The starting design is an antibody Fv modelled against a helix-turn-helix domain-containing protein from Sphingomonadales.

Target: MPPRSGHPLHEANLPEPISMRINDACRFTGISRSTLYLLIASGDIEIIKLGASTLVVTESLRRFVNEKRRRAS

Starting design: VH: EVQLQQSGVELVRAGSSVKMSCKASGYTFTDYLMNWVKQRPGQGLEWIGYNNPRRGFIAYNEKFKGKTTLTVDKSSSTAYMQLRSLTSEDSAVYFCARSNIAQRGLAMDYWGQGTTLTVSS VL: DIQMTQIPSSLSASLGDRVSISCRASQDLYSIVNWYQQKPDGTIKLLIYFASKLQSGVPSRFSGSGSGTDYSLTISNLEQEDIATYFCQQVYGQQWTFGGGTKLEIK

Binder residues are marked HC (heavy chain) or LC (light chain) and numbered sequentially along each; unmarked residues belong to the target. Every structure and outcome here reflects a computed picture of the interface rather than an experiment.

The Fv sits over a target helix and the following loop. LC Tyr30 (CDR-L1) and LC Tyr92 (CDR-L3) meet Tyr37, while LC Ile32 (CDR-L1) and LC Phe50 (CDR-L2) touch Leu38. HC Leu106 (CDR-H3) covers Leu38, Ala41 and Ser42. In CDR-H2, HC Tyr50 hydrogen-bonds to the backbone of Ala41, Ser42 and Gly43, and HC Arg54 and HC Arg55 pair with Asp44.

## Step 1

Problem: What does HC p.Leu33Tyr + HC p.Leu106Met do?

Solution: It ranks far lower than the start. Both leucines touch Ser42, HC Leu33 from CDR-H1. Bulkier or longer replacements may fit poorly there, but no reliable pose emerges.

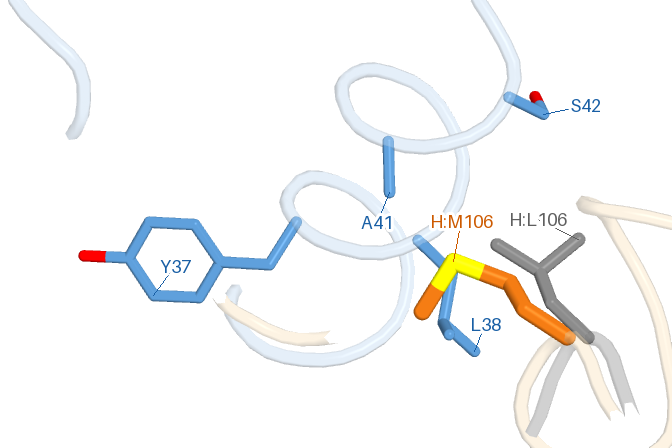
HC p.Leu106Met overlaid on the earlier pose, with the old side chain gray, the new orange, and target Leu38, Ala41 and Ser42 blue. Throughout, dashed lines are the polar contacts of just the one model drawn; only those that persist from model to model count as bonds in the text.

## Step 2

Problem: How does HC p.Leu33Ser + HC p.Phe57Lys + LC p.Trp96Ile fare?

Solution: It is expected to hurt. The original residues rest against Ser42, Gly43 and Ala41, respectively. Losing hydrophobic surface may matter, though the new contacts are uncertain.

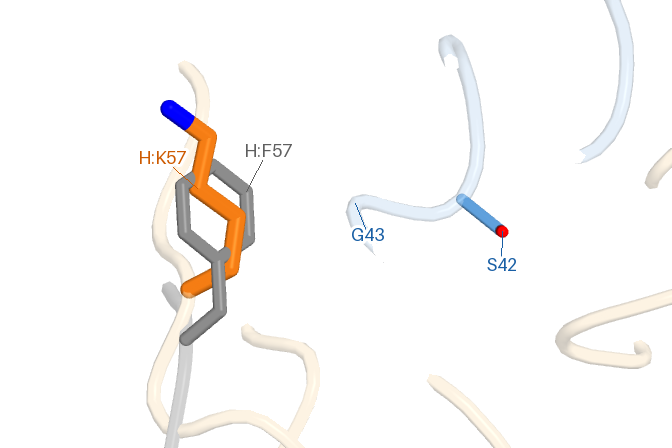
HC p.Phe57Lys beside target Ser42 and Gly43.

## Step 3

Problem: What follows from HC p.Leu106Phe + LC p.Gly93Ser?

Solution: The pair is predicted to be deleterious, and its placement is unclear. A rigid ring may crowd the helix, or serine may intrude where glycine grazes Ala41.

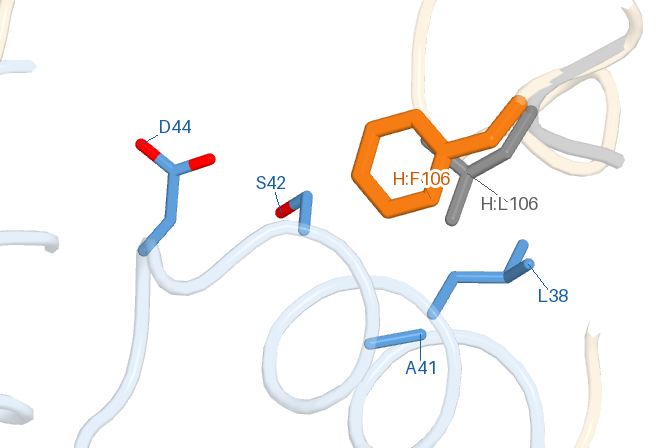
HC p.Leu106Phe overlaid on the earlier pose, near target Leu38, Ala41 and Ser42.

## Step 4

Problem: Where does HC p.Tyr50Val + LC p.Gly93Glu + LC p.Trp96Leu rank?

Solution: About level with the current lead. Both aromatic residues' contacts disappear, but LC Glu93 forms a salt bridge with Lys49 and a hydrogen bond to Thr54, possibly compensating.

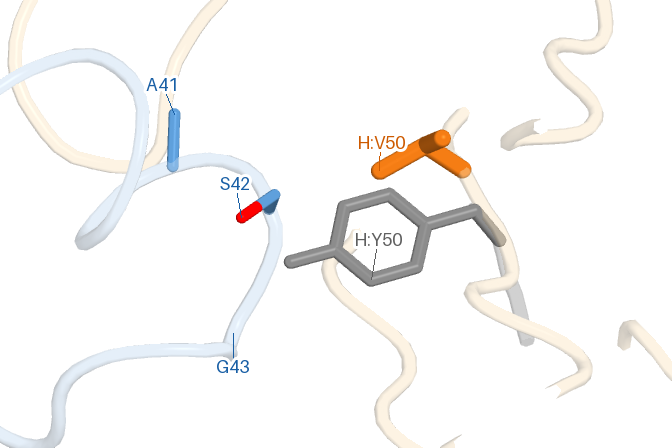
HC p.Tyr50Val beside target Ala41, Ser42 and Gly43.

## Step 5

Problem: What about HC p.Arg55Gln + HC p.Gly105Ala + LC p.Gly93Leu?

Solution: The set is predicted to be neutral. Glutamine trades salt bridges with Asp44 and Glu67 for a hydrogen bond to Asp44, and removes a positive charge near Arg63. LC Leu93 adds packing against Tyr37 and Ile40, while HC Ala105 only skims Leu38.

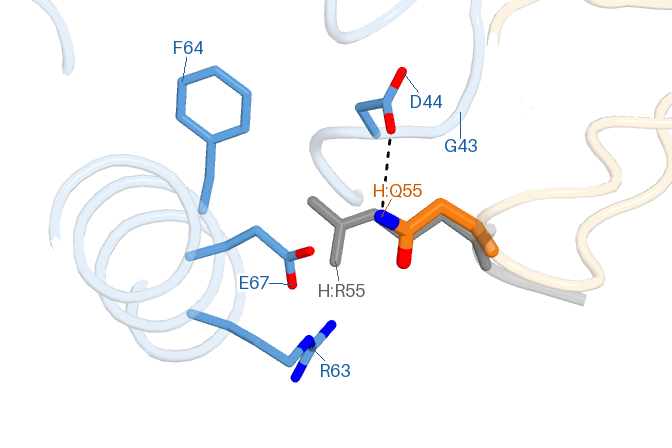
HC p.Arg55Gln near target Asp44, Arg63 and Glu67.

## Step 6

Problem: How does HC p.Ile101Lys + HC p.Leu106Tyr + LC p.Tyr92Ser compare?

Solution: It is predicted to be very harmful, with no dependable pose. Added charge and bulk in CDR-H3, or losing the ring against Tyr37, could each contribute.

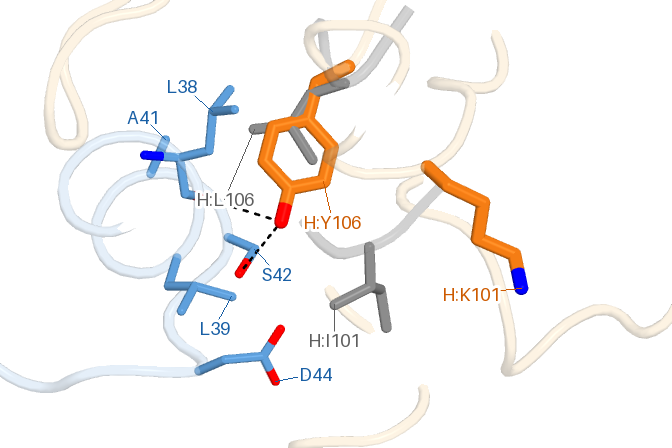
HC p.Leu106Tyr + HC p.Ile101Lys near target Leu38, Ser42 and Asp44.

## Step 7

Problem: What is the effect of HC p.Tyr50Asp + HC p.Arg54His?

Solution: The variant ranks much lower and cannot be placed with confidence. Giving up tyrosine's backbone hydrogen bonds together with arginine's Asp44 salt bridge may leave CDR-H2 poorly anchored.

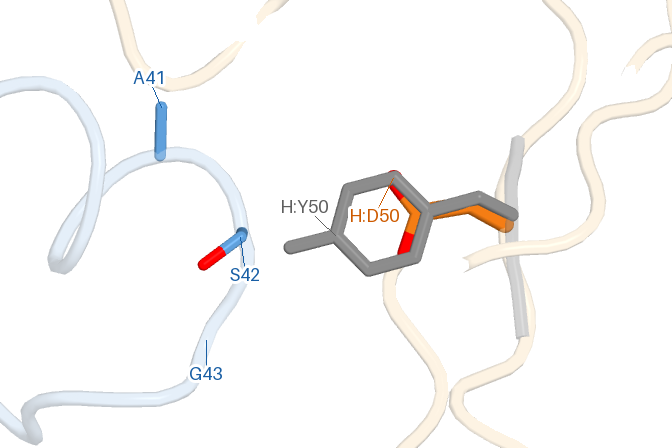
HC p.Tyr50Asp overlaid on the earlier pose, near target Ala41, Ser42 and Gly43.

## Step 8

Problem: What does HC p.Gly105Asp + LC p.Tyr92Phe do?

Solution: It is predicted to be harmless, without gain. HC Asp105 scarcely reaches Leu38, and LC Phe92 still lies against Tyr37, suggesting that the hydroxyl is dispensable.

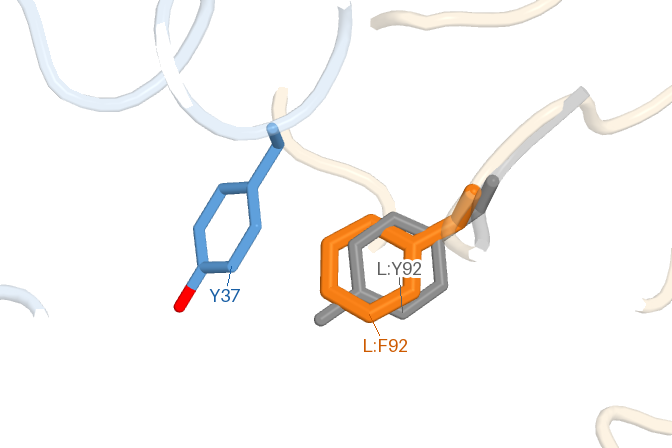
LC p.Tyr92Phe beside target Tyr37.

## Step 9

Problem: How does HC p.Tyr50Asn + HC p.Ala102Met fare?

Solution: These edits are expected to hurt badly. Asparagine may fall short of the backbone that tyrosine reaches, and methionine may crowd alanine's partner, Leu39. The pose is too uncertain to tell.

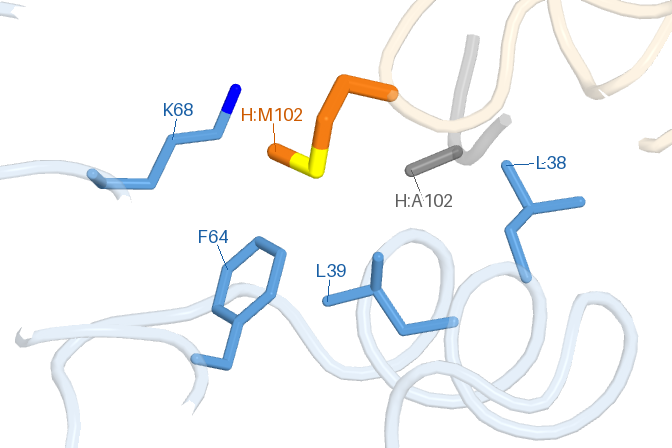
HC p.Ala102Met near target Leu38, Leu39 and Phe64.

## Step 10

Problem: Where does HC p.Tyr50Leu + LC p.Ile32Phe + LC p.Gly93Gln rank?

Solution: Far lower, with its contacts unresolved. Leucine cannot supply tyrosine's side-chain hydrogen bonds, while the LC edits add bulk at positions facing Leu38 and Ala41.

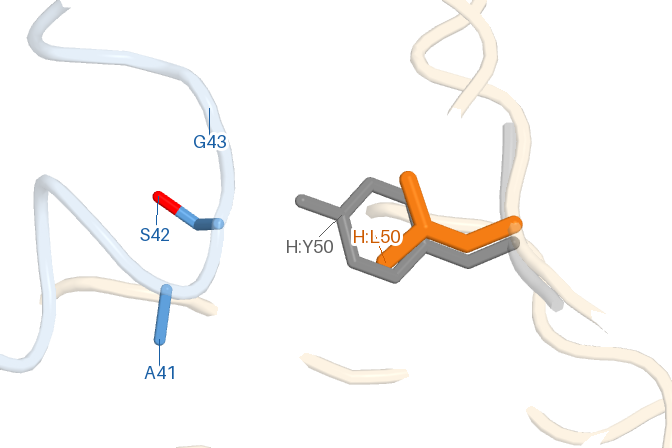
HC p.Tyr50Leu overlaid on the earlier pose, near target Ala41, Ser42 and Gly43.

## Step 11

Problem: What follows from HC p.Tyr50Asp + HC p.Phe57Arg + HC p.Ala102Pro?

Solution: The predicted effect is neutral, so the start remains the current lead. HC Asp50 makes no lasting contact, but HC Arg57 hydrogen-bonds to the Ala41 backbone and HC Pro102 touches Leu38 as well as Leu39. These gains may offset the missing tyrosine.

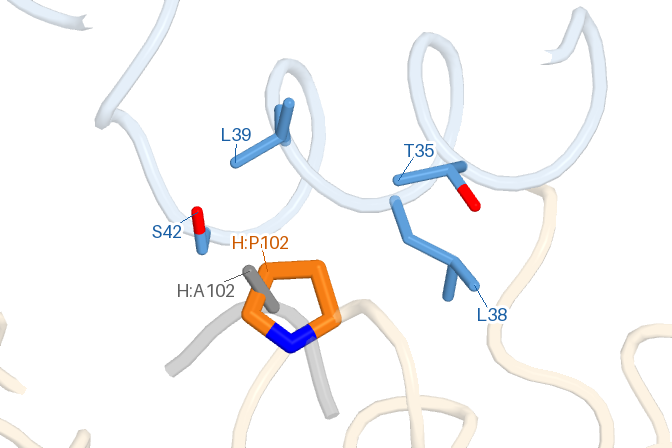
HC p.Ala102Pro near target Leu38 and Leu39.

## Step 12

Problem: What about HC p.Leu33Tyr + LC p.Tyr30Asn + LC p.Phe50Tyr?

Solution: It is predicted to be strongly deleterious. The residues meeting Ser42, Tyr37 and Leu38 all change, and no clear pose results. HC Tyr33, shared with step 1, is suspect but never tested alone.

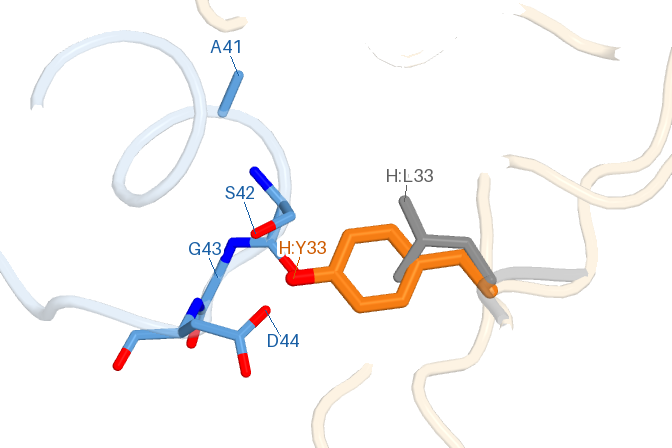
HC p.Leu33Tyr overlaid on the earlier pose, near target Ser42 and Asp44.

## Step 13

Problem: How does HC p.Ala107Gly + LC p.Tyr92Leu compare?

Solution: It ranks higher and becomes the current lead. Leucine keeps the Tyr37 contact, so a ring seems unnecessary, and LC Phe50 now reaches Ser34. HC position 107 has no stable target contact before or after; any contribution may come through CDR-H3 flexibility.

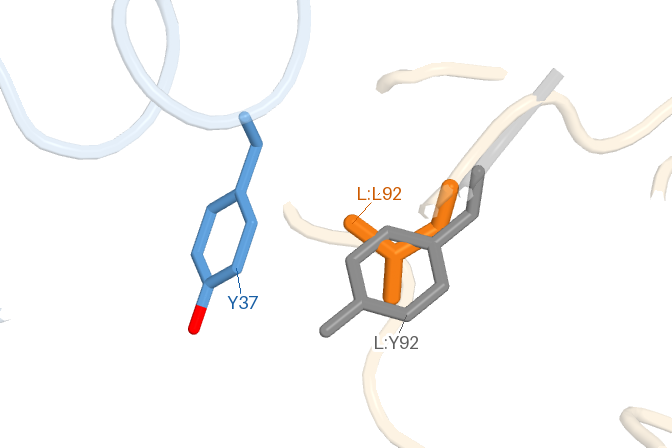
LC p.Tyr92Leu beside target Tyr37.

## Step 14

Problem: What does HC p.Ile101Thr + HC p.Ala102Val + LC p.Tyr30Leu do?

Solution: Predicted to be beneficial, all three are carried forward. HC Val102 adds Leu38 to alanine's Leu39 contact, and LC Leu30 reaches Arg33 besides Tyr37. Broader packing plausibly outweighs losing HC Ile101's glancing contacts and HC Asn52's hydrogen bond to Asp44.

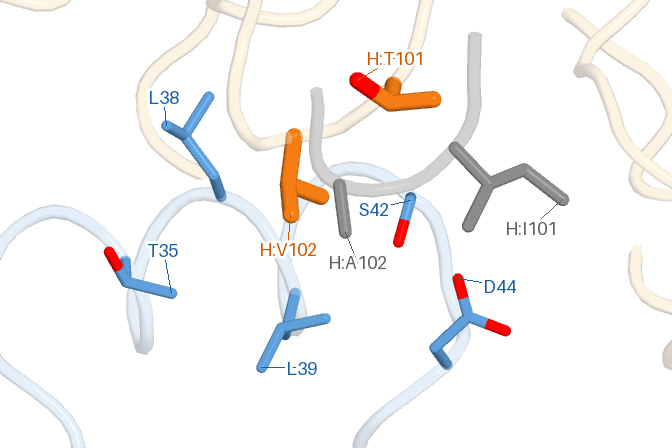
HC p.Ala102Val + HC p.Ile101Thr near target Leu38, Leu39 and Ser42.

## Step 15

Problem: What is the effect of HC p.Tyr50Gln + HC p.Asn52Gln?

Solution: The pair ranks lower than the current lead and is dropped. Of tyrosine's contacts, HC Gln50 retains only the Ala41 backbone bond. HC Gln52 adds a bond to Asp44, apparently too little compensation.

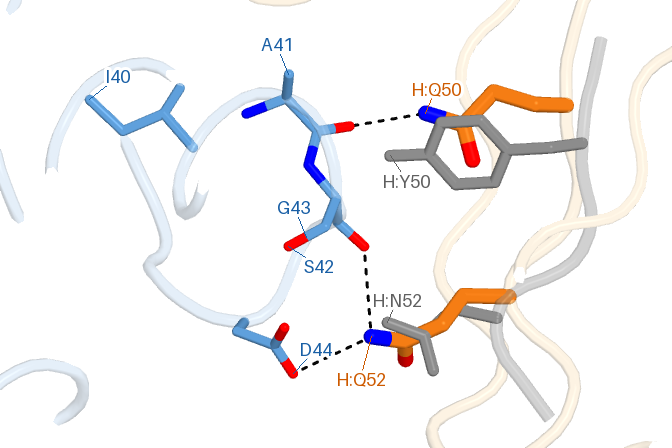
HC p.Tyr50Gln + HC p.Asn52Gln near target Ala41, Ser42 and Asp44.

## Step 16

Problem: How does HC p.Tyr50Asp + HC p.Arg55Gly fare?

Solution: It is expected to hurt severely, and no trustworthy pose forms. As in step 7, the backbone-bonding tyrosine goes along with an arginine, here the one bridging Asp44 and Glu67.

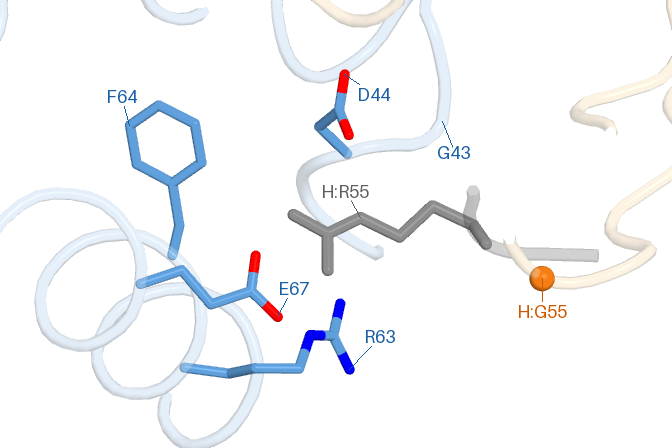
HC p.Arg55Gly overlaid on the earlier pose, near target Asp44, Arg63 and Glu67.

## Step 17

Problem: What follows from HC p.Asp31Thr + HC p.Arg54Tyr + HC p.Gly56Asp + HC p.Phe57Val?

Solution: The set is predicted to be helpful and is kept. HC Tyr54 only brushes Asp44, Glu67 and Arg71, but replacing arginine may relieve repulsion from Arg71. However, HC Thr31 (CDR-H1) forfeits the Arg71 salt bridge, HC Val57 hardly reaches Gly43, and HC Asp56 makes no consistent contact. The contacts explain this gain only partly.

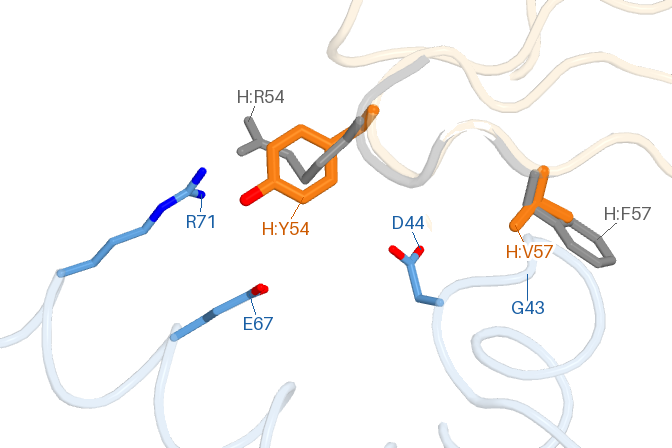
HC p.Arg54Tyr + HC p.Phe57Val near target Gly43, Asp44, Glu67 and Arg71.

## The resulting design

The best design combines steps 13, 14 and 17, ranks far higher than the start, and has a confidently predicted interface.

Final design: VH: EVQLQQSGVELVRAGSSVKMSCKASGYTFTTYLMNWVKQRPGQGLEWIGYNNPYRDVIAYNEKFKGKTTLTVDKSSSTAYMQLRSLTSEDSAVYFCARSNTVQRGLGMDYWGQGTTLTVSS VL: DIQMTQIPSSLSASLGDRVSISCRASQDLLSIVNWYQQKPDGTIKLLIYFASKLQSGVPSRFSGSGSGTDYSLTISNLEQEDIATYFCQQVLGQQWTFGGGTKLEIK

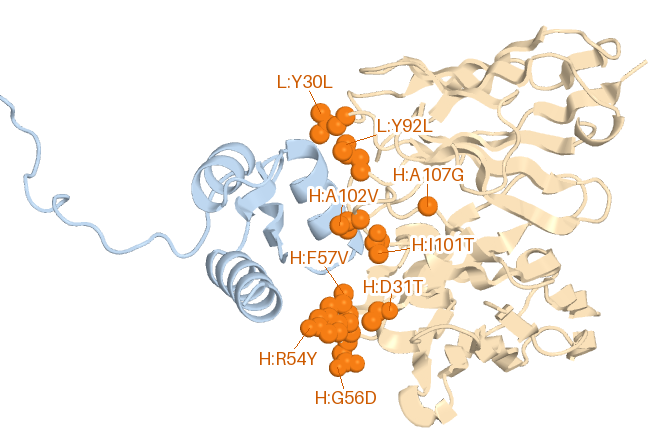
The final complex, with the target pale blue, the binder pale orange and side chains differing from the start as orange spheres.

Along the target helix, the predictions favor moderately sized aliphatic side chains: LC Leu30 and LC Leu92 against Tyr37, HC Val102 across Leu38 and Leu39, and HC Leu33 and HC Leu106 at Ser42. LC Ile32, LC Phe50 and LC Trp96 complete the cover of Leu38 and Ala41.

Where the helix ends, they favor polar partners: HC Tyr50 and HC Asn52 for the backbone, and HC Arg55 for Asp44 and Glu67, though glutamine there is tolerated in one combination.

They argue against enlarging HC positions 33 and 106, against replacing HC Tyr50 without substantial new contacts elsewhere, and possibly against positive charge near Arg71. Because every step combines edits, each single-position preference remains an inference.